# Mutating a nanobody against a MerR family regulator

The target is a MerR family transcriptional regulator from Gammaproteobacteria.

Target sequence: MTKQQLSGLLLDDECYLTLNELCQACMTQTEWVIELVEEGILEPAGSEVDNWRFSGPSLSRARTVHHLQHDLGVNMAGAALALDLMEEIKLMRERLSMLERHY

Starting nanobody, numbered sequentially along the chain: EVQLVESGGGLVQPGGSLRLSCAASGFTISKYSMAWFRQAPGKEREFVAESASAELTFYGASVVGRFTMSRDDSKNTVYLQMNSLRAEDTAVYYCAAAKSPLFLDDYDYWGQGTLVTVSS

Backbone model:
């Protein structure tokens, strides 16, 4: 069973945030969000900063990177790697949980 | 025993305001991330706000600019100020706590919830 608690941070195809809205949601500066895009952590739709649209797991990923930088002091490249690994671990835990229901 | 007790819910008209409280016992909130979630009938539980520390706060997309979360470590209590309420804000609001919730489903302790109804 897939967990359903993340809908407030998961943006569907029809619901997205602008750059300013994402900054407000994370209580952060536009320069930081732009760095996330440059590092490939966020992949907004749109051709220019002024018309970027952030959807899918963008808010959740930004939150996780902010925690990693704040709590562990990792640089942006390290945060990107850690984020990818943590998301994979979460997926693996869900698969394991479903299998363990049969023991 | 760890407990989180929400209060302040009720019936309010669209455009109105409410302030929710969550009193914690059995632990001190100063070392914890505290969060608000909500769930409307038939819908997924939705992240509303998180105070990971005194300086680190996040808001869900649907409430940005309208809700403000705060914490008072001396009273072991967190608050959610809800302004410009809309019908879609109608839900049971839950307080939650965790020590290091790198993912939002890492919250371990949950309150019973307080109902907010936004209706004309």

Nothing here is measured in a lab: every structure and every outcome comes from a computational model of the interface.

## Leu56His/Thr57Leu

If we make Leu56His/Thr57Leu, do we lose affinity? No, the model predicts a large gain.

In the nanobody's CDR2 loop, Leu56 lies against the target's His66 and His70. Histidine keeps the His66 contact and adds a hydrogen bond to the target's Cys26 backbone, which leucine's side chain cannot make. Position 57 only grazes the target either way. The new bond plausibly helps, but two residues change and the nanobody shifts, leaving the target's Gly8 and Leu9, so the credit is uncertain. This design becomes the parent sequence.

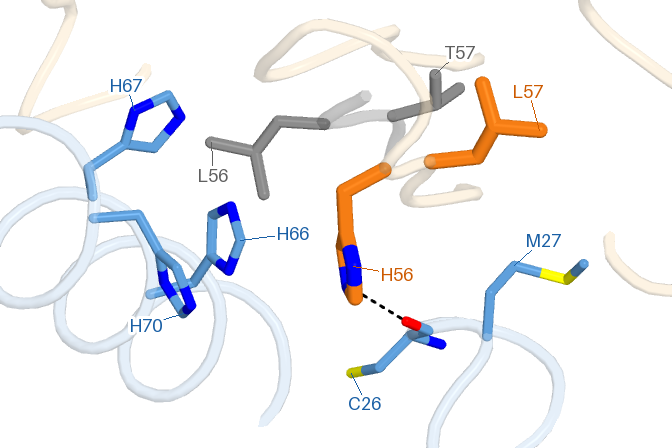
Leu56His/Thr57Leu near the target's Cys26, Met27, His66 and His70, with old side chains gray, new ones orange and target residues blue. Only one of the repeated predictions is pictured each time, with dashes for its possible hydrogen bonds; the text counts only contacts that most of the models share.

## Ser33Asn/Asp105Leu

Does Ser33Asn/Asp105Leu leave the nanobody binding better or worse than the parent sequence? Much worse, by prediction.

Position 33 in CDR1 hardly reaches the target's His67 before or after. In CDR3, Asp105 has a salt bridge to the target's Lys90 that leucine cannot replace. The nanobody also moves, and the backbones of its Pro101 and Leu102 lose hydrogen bonds to the target's Arg63. The missing charge is a likely cause, though it is not tested alone.

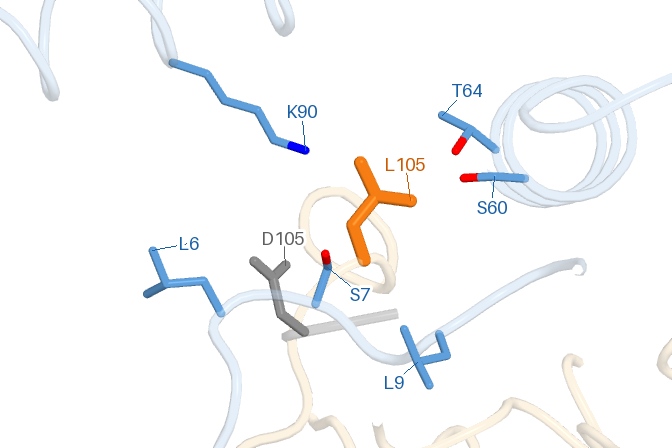
Asp105Leu with the target's Ser60, Thr64 and Lys90.

## Phe58Leu/Leu102Asn

Does Phe58Leu/Leu102Asn make the nanobody stickier? No, it is predicted to be far less sticky.

In the parent sequence, Phe58 in CDR2 rests on the target's Cys26, Arg63 and His66, while Leu102 in CDR3 nestles among the target's His67, Leu68, Leu72 and Met86. The model cannot place the variant reliably. Removing an aromatic ring and putting a polar amide in a greasy patch could each do harm.

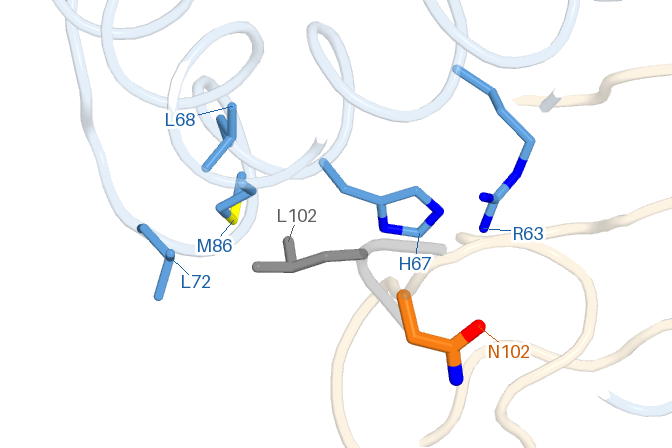
Leu102Asn overlaid on the parent's pose, near the target's His67, Leu68, Leu72 and Met86.

## Ala54Asp

Is the Ala54Asp variant expected to keep, gain or lose binding? It is likely to gain.

Ala54 in CDR2 has no lasting contact with the target. Aspartate hydrogen-bonds to the target's His66 and His70, and the nanobody's His56 picks up a bond to the target's Met27 backbone. A small polar side chain seems to suit this spot beside the histidines. Ala54Asp joins the parent sequence.

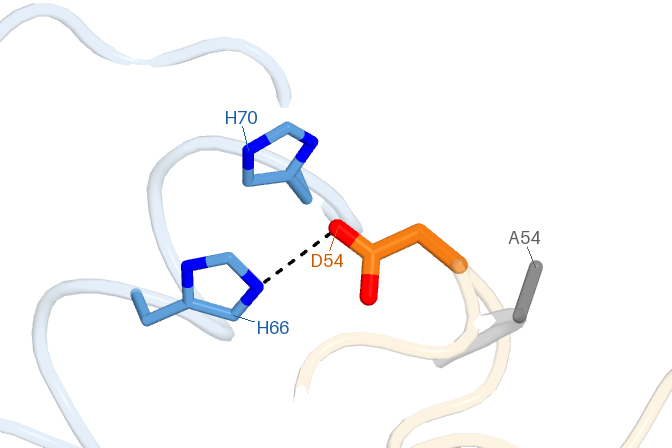
Ala54Asp beside the target's His66 and His70.

## Glu50Tyr

Do we lose affinity if we make Glu50Tyr? Yes, predicted affinity falls sharply.

Glu50 in CDR2 forms a salt bridge with the target's Arg63 and a hydrogen bond with its His67. With tyrosine, no dependable binding position emerges. A bulky, neutral ring is probably a poor substitute for a carboxylate that serves both partners.

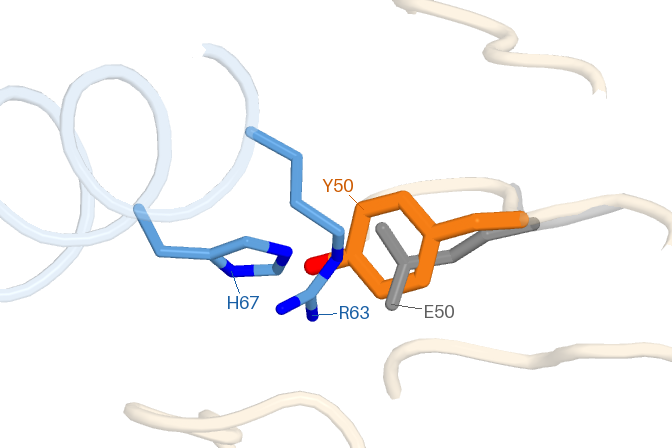
Glu50Tyr overlaid on the parent's pose, with the target's Arg63 and His67.

## Ala52Thr/Leu104Pro

Is binding better or worse with Ala52Thr/Leu104Pro? Better, the model says.

Ala52 in CDR2 just brushes the target's His66 and His67, whereas the larger threonine packs against both. In CDR3, Pro104 keeps leucine's contact with the target's Arg63, adds a backbone hydrogen bond to it and reaches the target's Ser60. Proline may also stiffen the loop.

The nanobody shifts, bringing its framework Phe47 onto the target's Leu59 and Arg63, while its Pro101 loses a bond to Arg63. Neither mutation can be credited alone, and both enter the parent sequence.

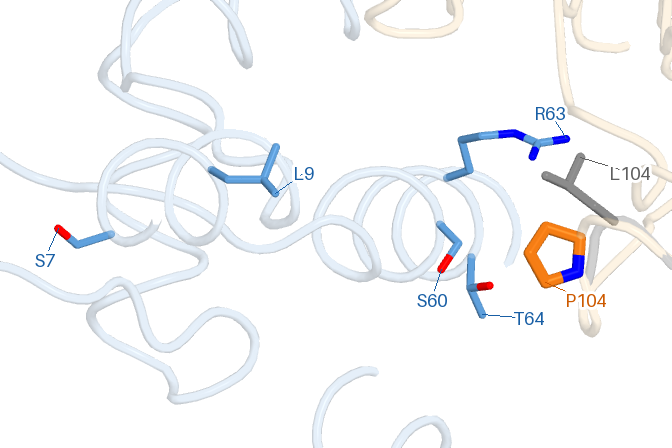
Leu104Pro near the target's Ser60, Arg63 and Thr64.

## Glu50Tyr/Ser53Asn

Does Glu50Tyr/Ser53Asn make for a stickier nanobody? No, a far less sticky one is predicted.

The model finds no convincing complex. Besides removing Glu50's links to the target's Arg63 and His67, this design replaces a CDR2 serine that hydrogen-bonds to the target's Asp71. Glu50Tyr was already damaging alone, so we learn little about Asn53.

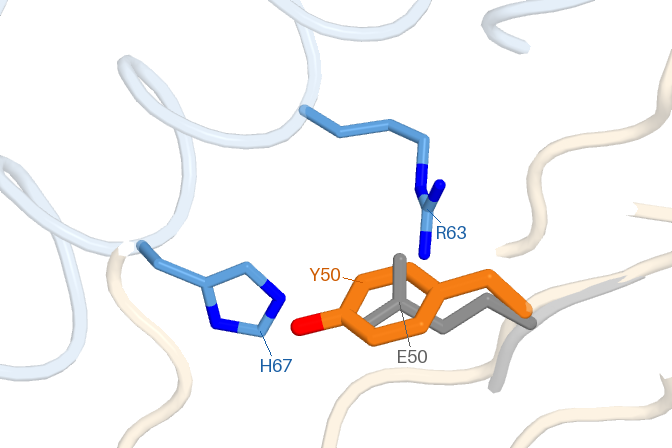
Glu50Tyr overlaid on the parent's pose, next to the target's Arg63 and His67.

## Leu57Thr/Leu102Ile

Should we expect Leu57Thr/Leu102Ile to keep, gain or lose binding? It is likely to keep it.

Position 57 stays at the fringe of the interface, which hints that His56 mattered more in the first design. Ile102 retains the backbone hydrogen bond to the target's Thr64 and the packing on its Leu68, but loses touch with its His67, Leu72 and Met86. Another hydrophobic residue apparently serves here. With no gain, the parent sequence stays.

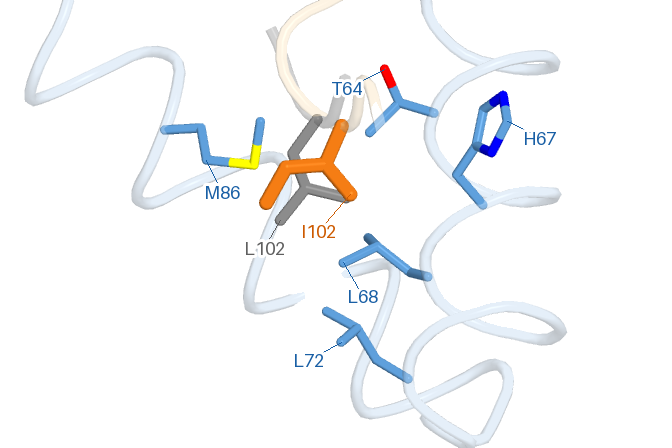
Leu102Ile among the target's Thr64, His67, Leu68, Leu72 and Met86.

## Phe58Met

If we make Phe58Met, do we lose affinity? Yes, predicted affinity falls.

Methionine touches the same target residues as phenylalanine: Cys26, Arg63 and His66. Elsewhere, the nanobody's Leu102 slips off the target's Leu72. The contacts explain little, but a flat, rigid ring may fit against arginine and histidine better than a flexible chain does.

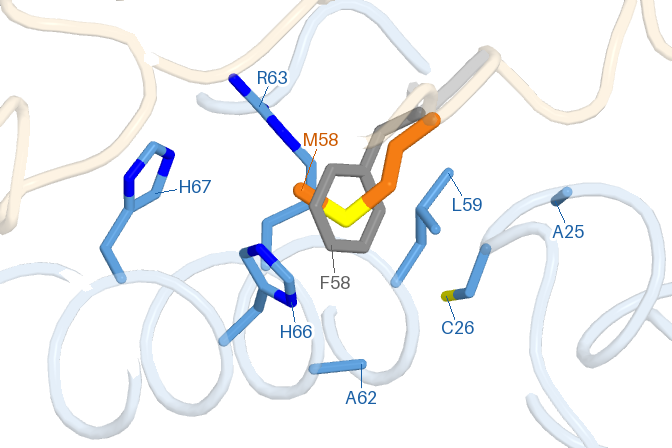
Phe58Met with the target's Cys26, Arg63 and His66.

## Asp54His/Ser100Pro

Does Asp54His/Ser100Pro bind better or worse than the parent sequence? Worse, in the model.

Asp54 sits close to the target's like-charged Asp71. Histidine replaces that pairing with a hydrogen bond, but gives up the bond to the target's His66. In CDR3, Pro100 lacks the hydroxyl of Ser100 and loses its hydrogen bond to Asp71. The nanobody's Leu102 also loses its hold on the target's Thr64 and His67, so proline may be distorting the loop, though either mutation could be responsible.

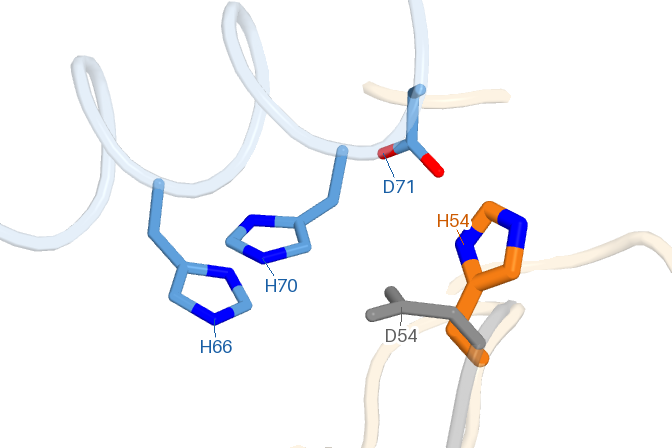
Asp54His near the target's His66, His70 and Asp71.

## Asp54Ser

Does Asp54Ser make the nanobody stickier? No, it is predicted to be about equally sticky.

Serine only skims the target's His66, giving up aspartate's hydrogen bond there and its packing on the target's His70. It also removes the charge clash with the target's Asp71, and these effects may cancel. Position 54 does not seem to require a negative charge. The parent sequence keeps Asp54.

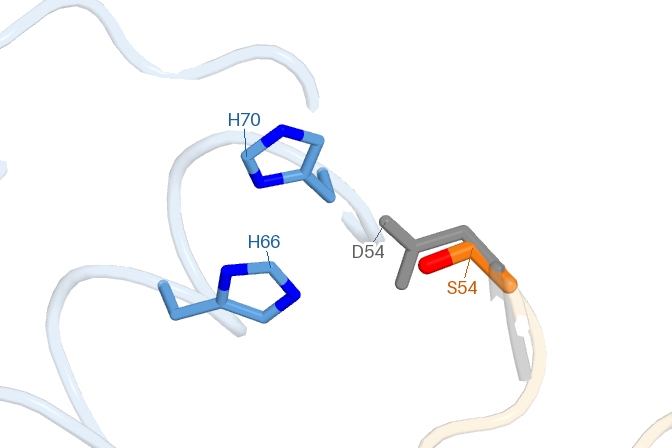
Asp54Ser beside the target's His66 and His70.

## Glu50Ser/Phe58Trp

Is Glu50Ser/Phe58Trp expected to keep, gain or lose binding? It is likely to lose a great deal.

The variant has no trustworthy modelled position. Serine is short and uncharged, so it cannot reproduce Glu50's salt bridge to the target's Arg63. Tryptophan may crowd Phe58's place against the same arginine, but the change at position 50 could account for the whole loss.

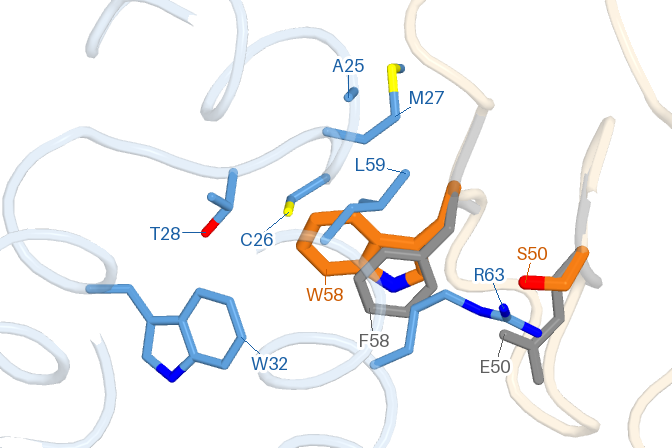
Glu50Ser/Phe58Trp overlaid on the parent's pose, near the target's Cys26, Leu59 and Arg63.

## Thr52Val/Leu57Met

Does making Thr52Val/Leu57Met cost us affinity? Yes, a drop is predicted.

Valine packs on the target's His66 and His67 as threonine does, and Met57 remains peripheral. Further away, the nanobody's Phe47 leaves the target's Leu59 and Arg63, while a few other contacts form. Threonine's hydroxyl may suit the histidines better than a methyl group, but the local contacts do not settle the cause.

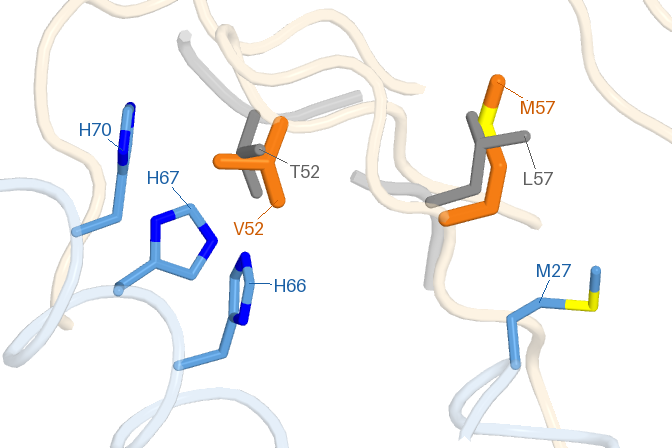
Thr52Val/Leu57Met with the target's Met27, His66, His67 and His70.

## Phe103Arg

Is binding better or worse with Phe103Arg? Neither; predicted binding is about equal.

Phe103 in CDR3 leans on the target's Met86. Arginine gives up that contact and sits near the target's positively charged Arg93. Both changes look unfavorable, so the tolerance suggests that this position contributes little. The mutation is not carried forward.

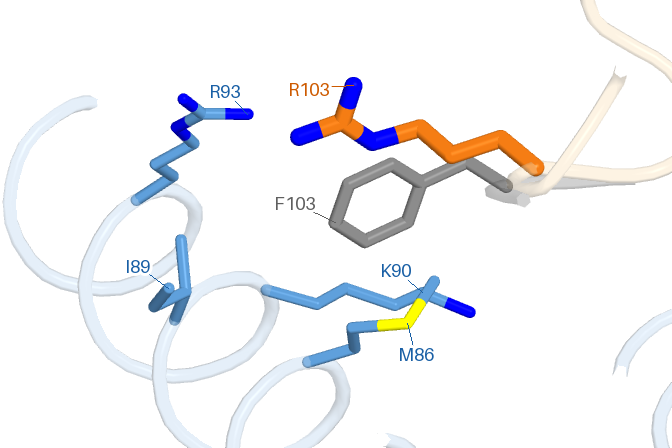
Phe103Arg near the target's Met86, Lys90 and Arg93.

## Phe58Pro/Tyr59Met

Does Phe58Pro/Tyr59Met make the nanobody stickier? No, the prediction is far less sticky.

In the parent sequence, Tyr59 in CDR2 makes a backbone-to-backbone hydrogen bond with the target's Ala25 and lies against its Met27. The variant cannot be placed with confidence. It loses two neighboring aromatic rings, and proline may bend the strand that supplies the backbone bond.

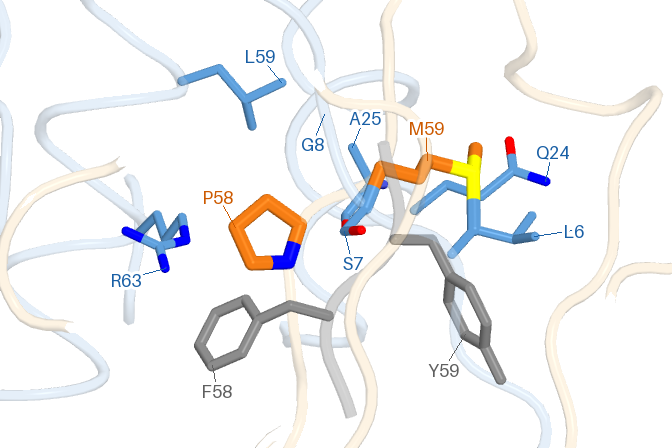
Phe58Pro/Tyr59Met near the target's Gln24, Ala25, Leu59 and Arg63.

## Glu50Gln

Should Glu50Gln keep, gain or lose binding? A large loss is expected.

Glutamine has nearly the shape of glutamate and can still form hydrogen bonds, yet the model no longer settles on a complex. This is the clearest evidence that position 50 needs its negative charge, presumably for the salt bridge to the target's Arg63.

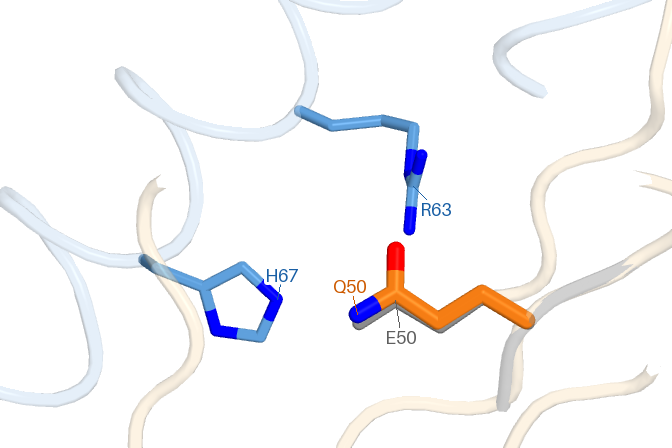
Glu50Gln overlaid on the parent's pose, with the target's Arg63 and His67.

## Glu50Arg/Phe58Asn

If we make Glu50Arg/Phe58Asn, do we lose affinity? Yes, predicted affinity falls steeply.

No reliable arrangement appears. In the parent's pose, Arg50 would put a positive charge against the target's Arg63, and Asn58 would remove the ring that covers it. Either could be enough to disrupt the interface.

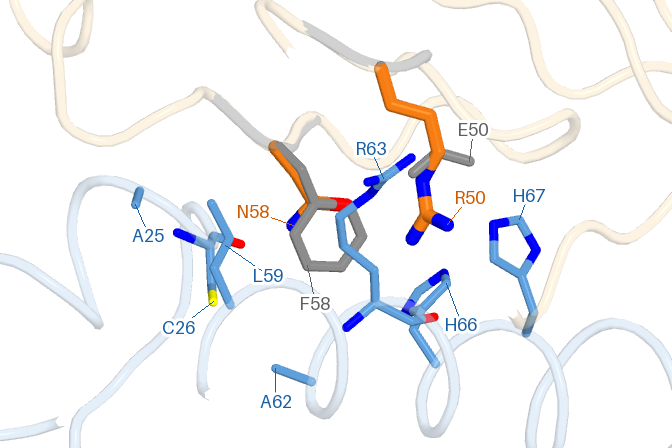
Glu50Arg/Phe58Asn overlaid on the parent's pose, near the target's Cys26, Arg63, His66 and His67.

## Lys99Arg

Does Lys99Arg leave binding better or worse? Neither; it looks about equal in the model.

This CDR3 position keeps its positive charge and only faintly contacts the target's Asp71 with either residue. Elsewhere, the nanobody's Val64 gains the target's Ala25 as its Leu102 loses the target's Leu72. The parent sequence is unchanged.

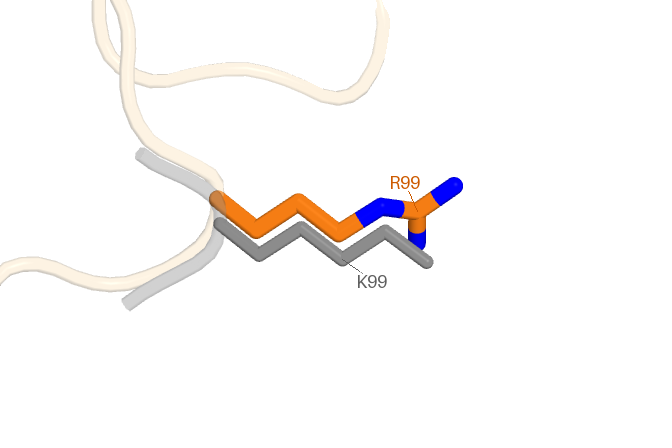
A close-up of Lys99Arg, with no target residue near enough to be drawn.

## What this target wants from a binder

The best design carries Ala52Thr/Ala54Asp/Leu56His/Thr57Leu/Leu104Pro. Its interface is modelled with confidence, and it is predicted to bind far better than the starting nanobody.

Final sequence: EVQLVESGGGLVQPGGSLRLSCAASGFTISKYSMAWFRQAPGKEREFVAESTSDEHLFYGASVVGRFTMSRDDSKNTVYLQMNSLRAEDTAVYYCAAAKSPLFPDDYDYWGQGTLVTVSS

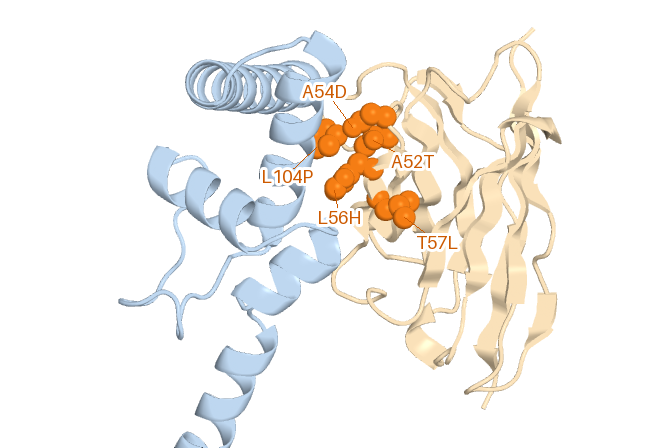
The final complex, with the target pale blue, the nanobody pale orange and side chains that differ from the start as orange spheres.

The predictions favor a binder built around the target's helical Arg63, His66 and His67. Above all, they favor glutamate at nanobody position 50, paired with Arg63, and phenylalanine at 58, packed against it. Beside the target's histidines, they favor threonine at 52, a small polar residue at 54 and histidine at 56, which also reaches the target's Cys26 backbone.

In CDR3, the favored pattern is a hydrophobic residue at 102 facing the target's Leu68, proline at 104, and aspartate at 105, which ends up bridged to Arg63. The nanobody's Ser100 and Tyr59 are worth keeping for their bonds to the target's Asp71 and Ala25. Much of this rests on paired mutations, so it is less certain than the case for Glu50 and Phe58. Nanobody positions 57, 99 and 103 appear more forgiving.

The predictions argue against removing or reversing the charge at 50 and against giving up the ring at 58. More tentatively, they disfavor a polar residue at 102, leucine at 105, and proline at 58 or 100.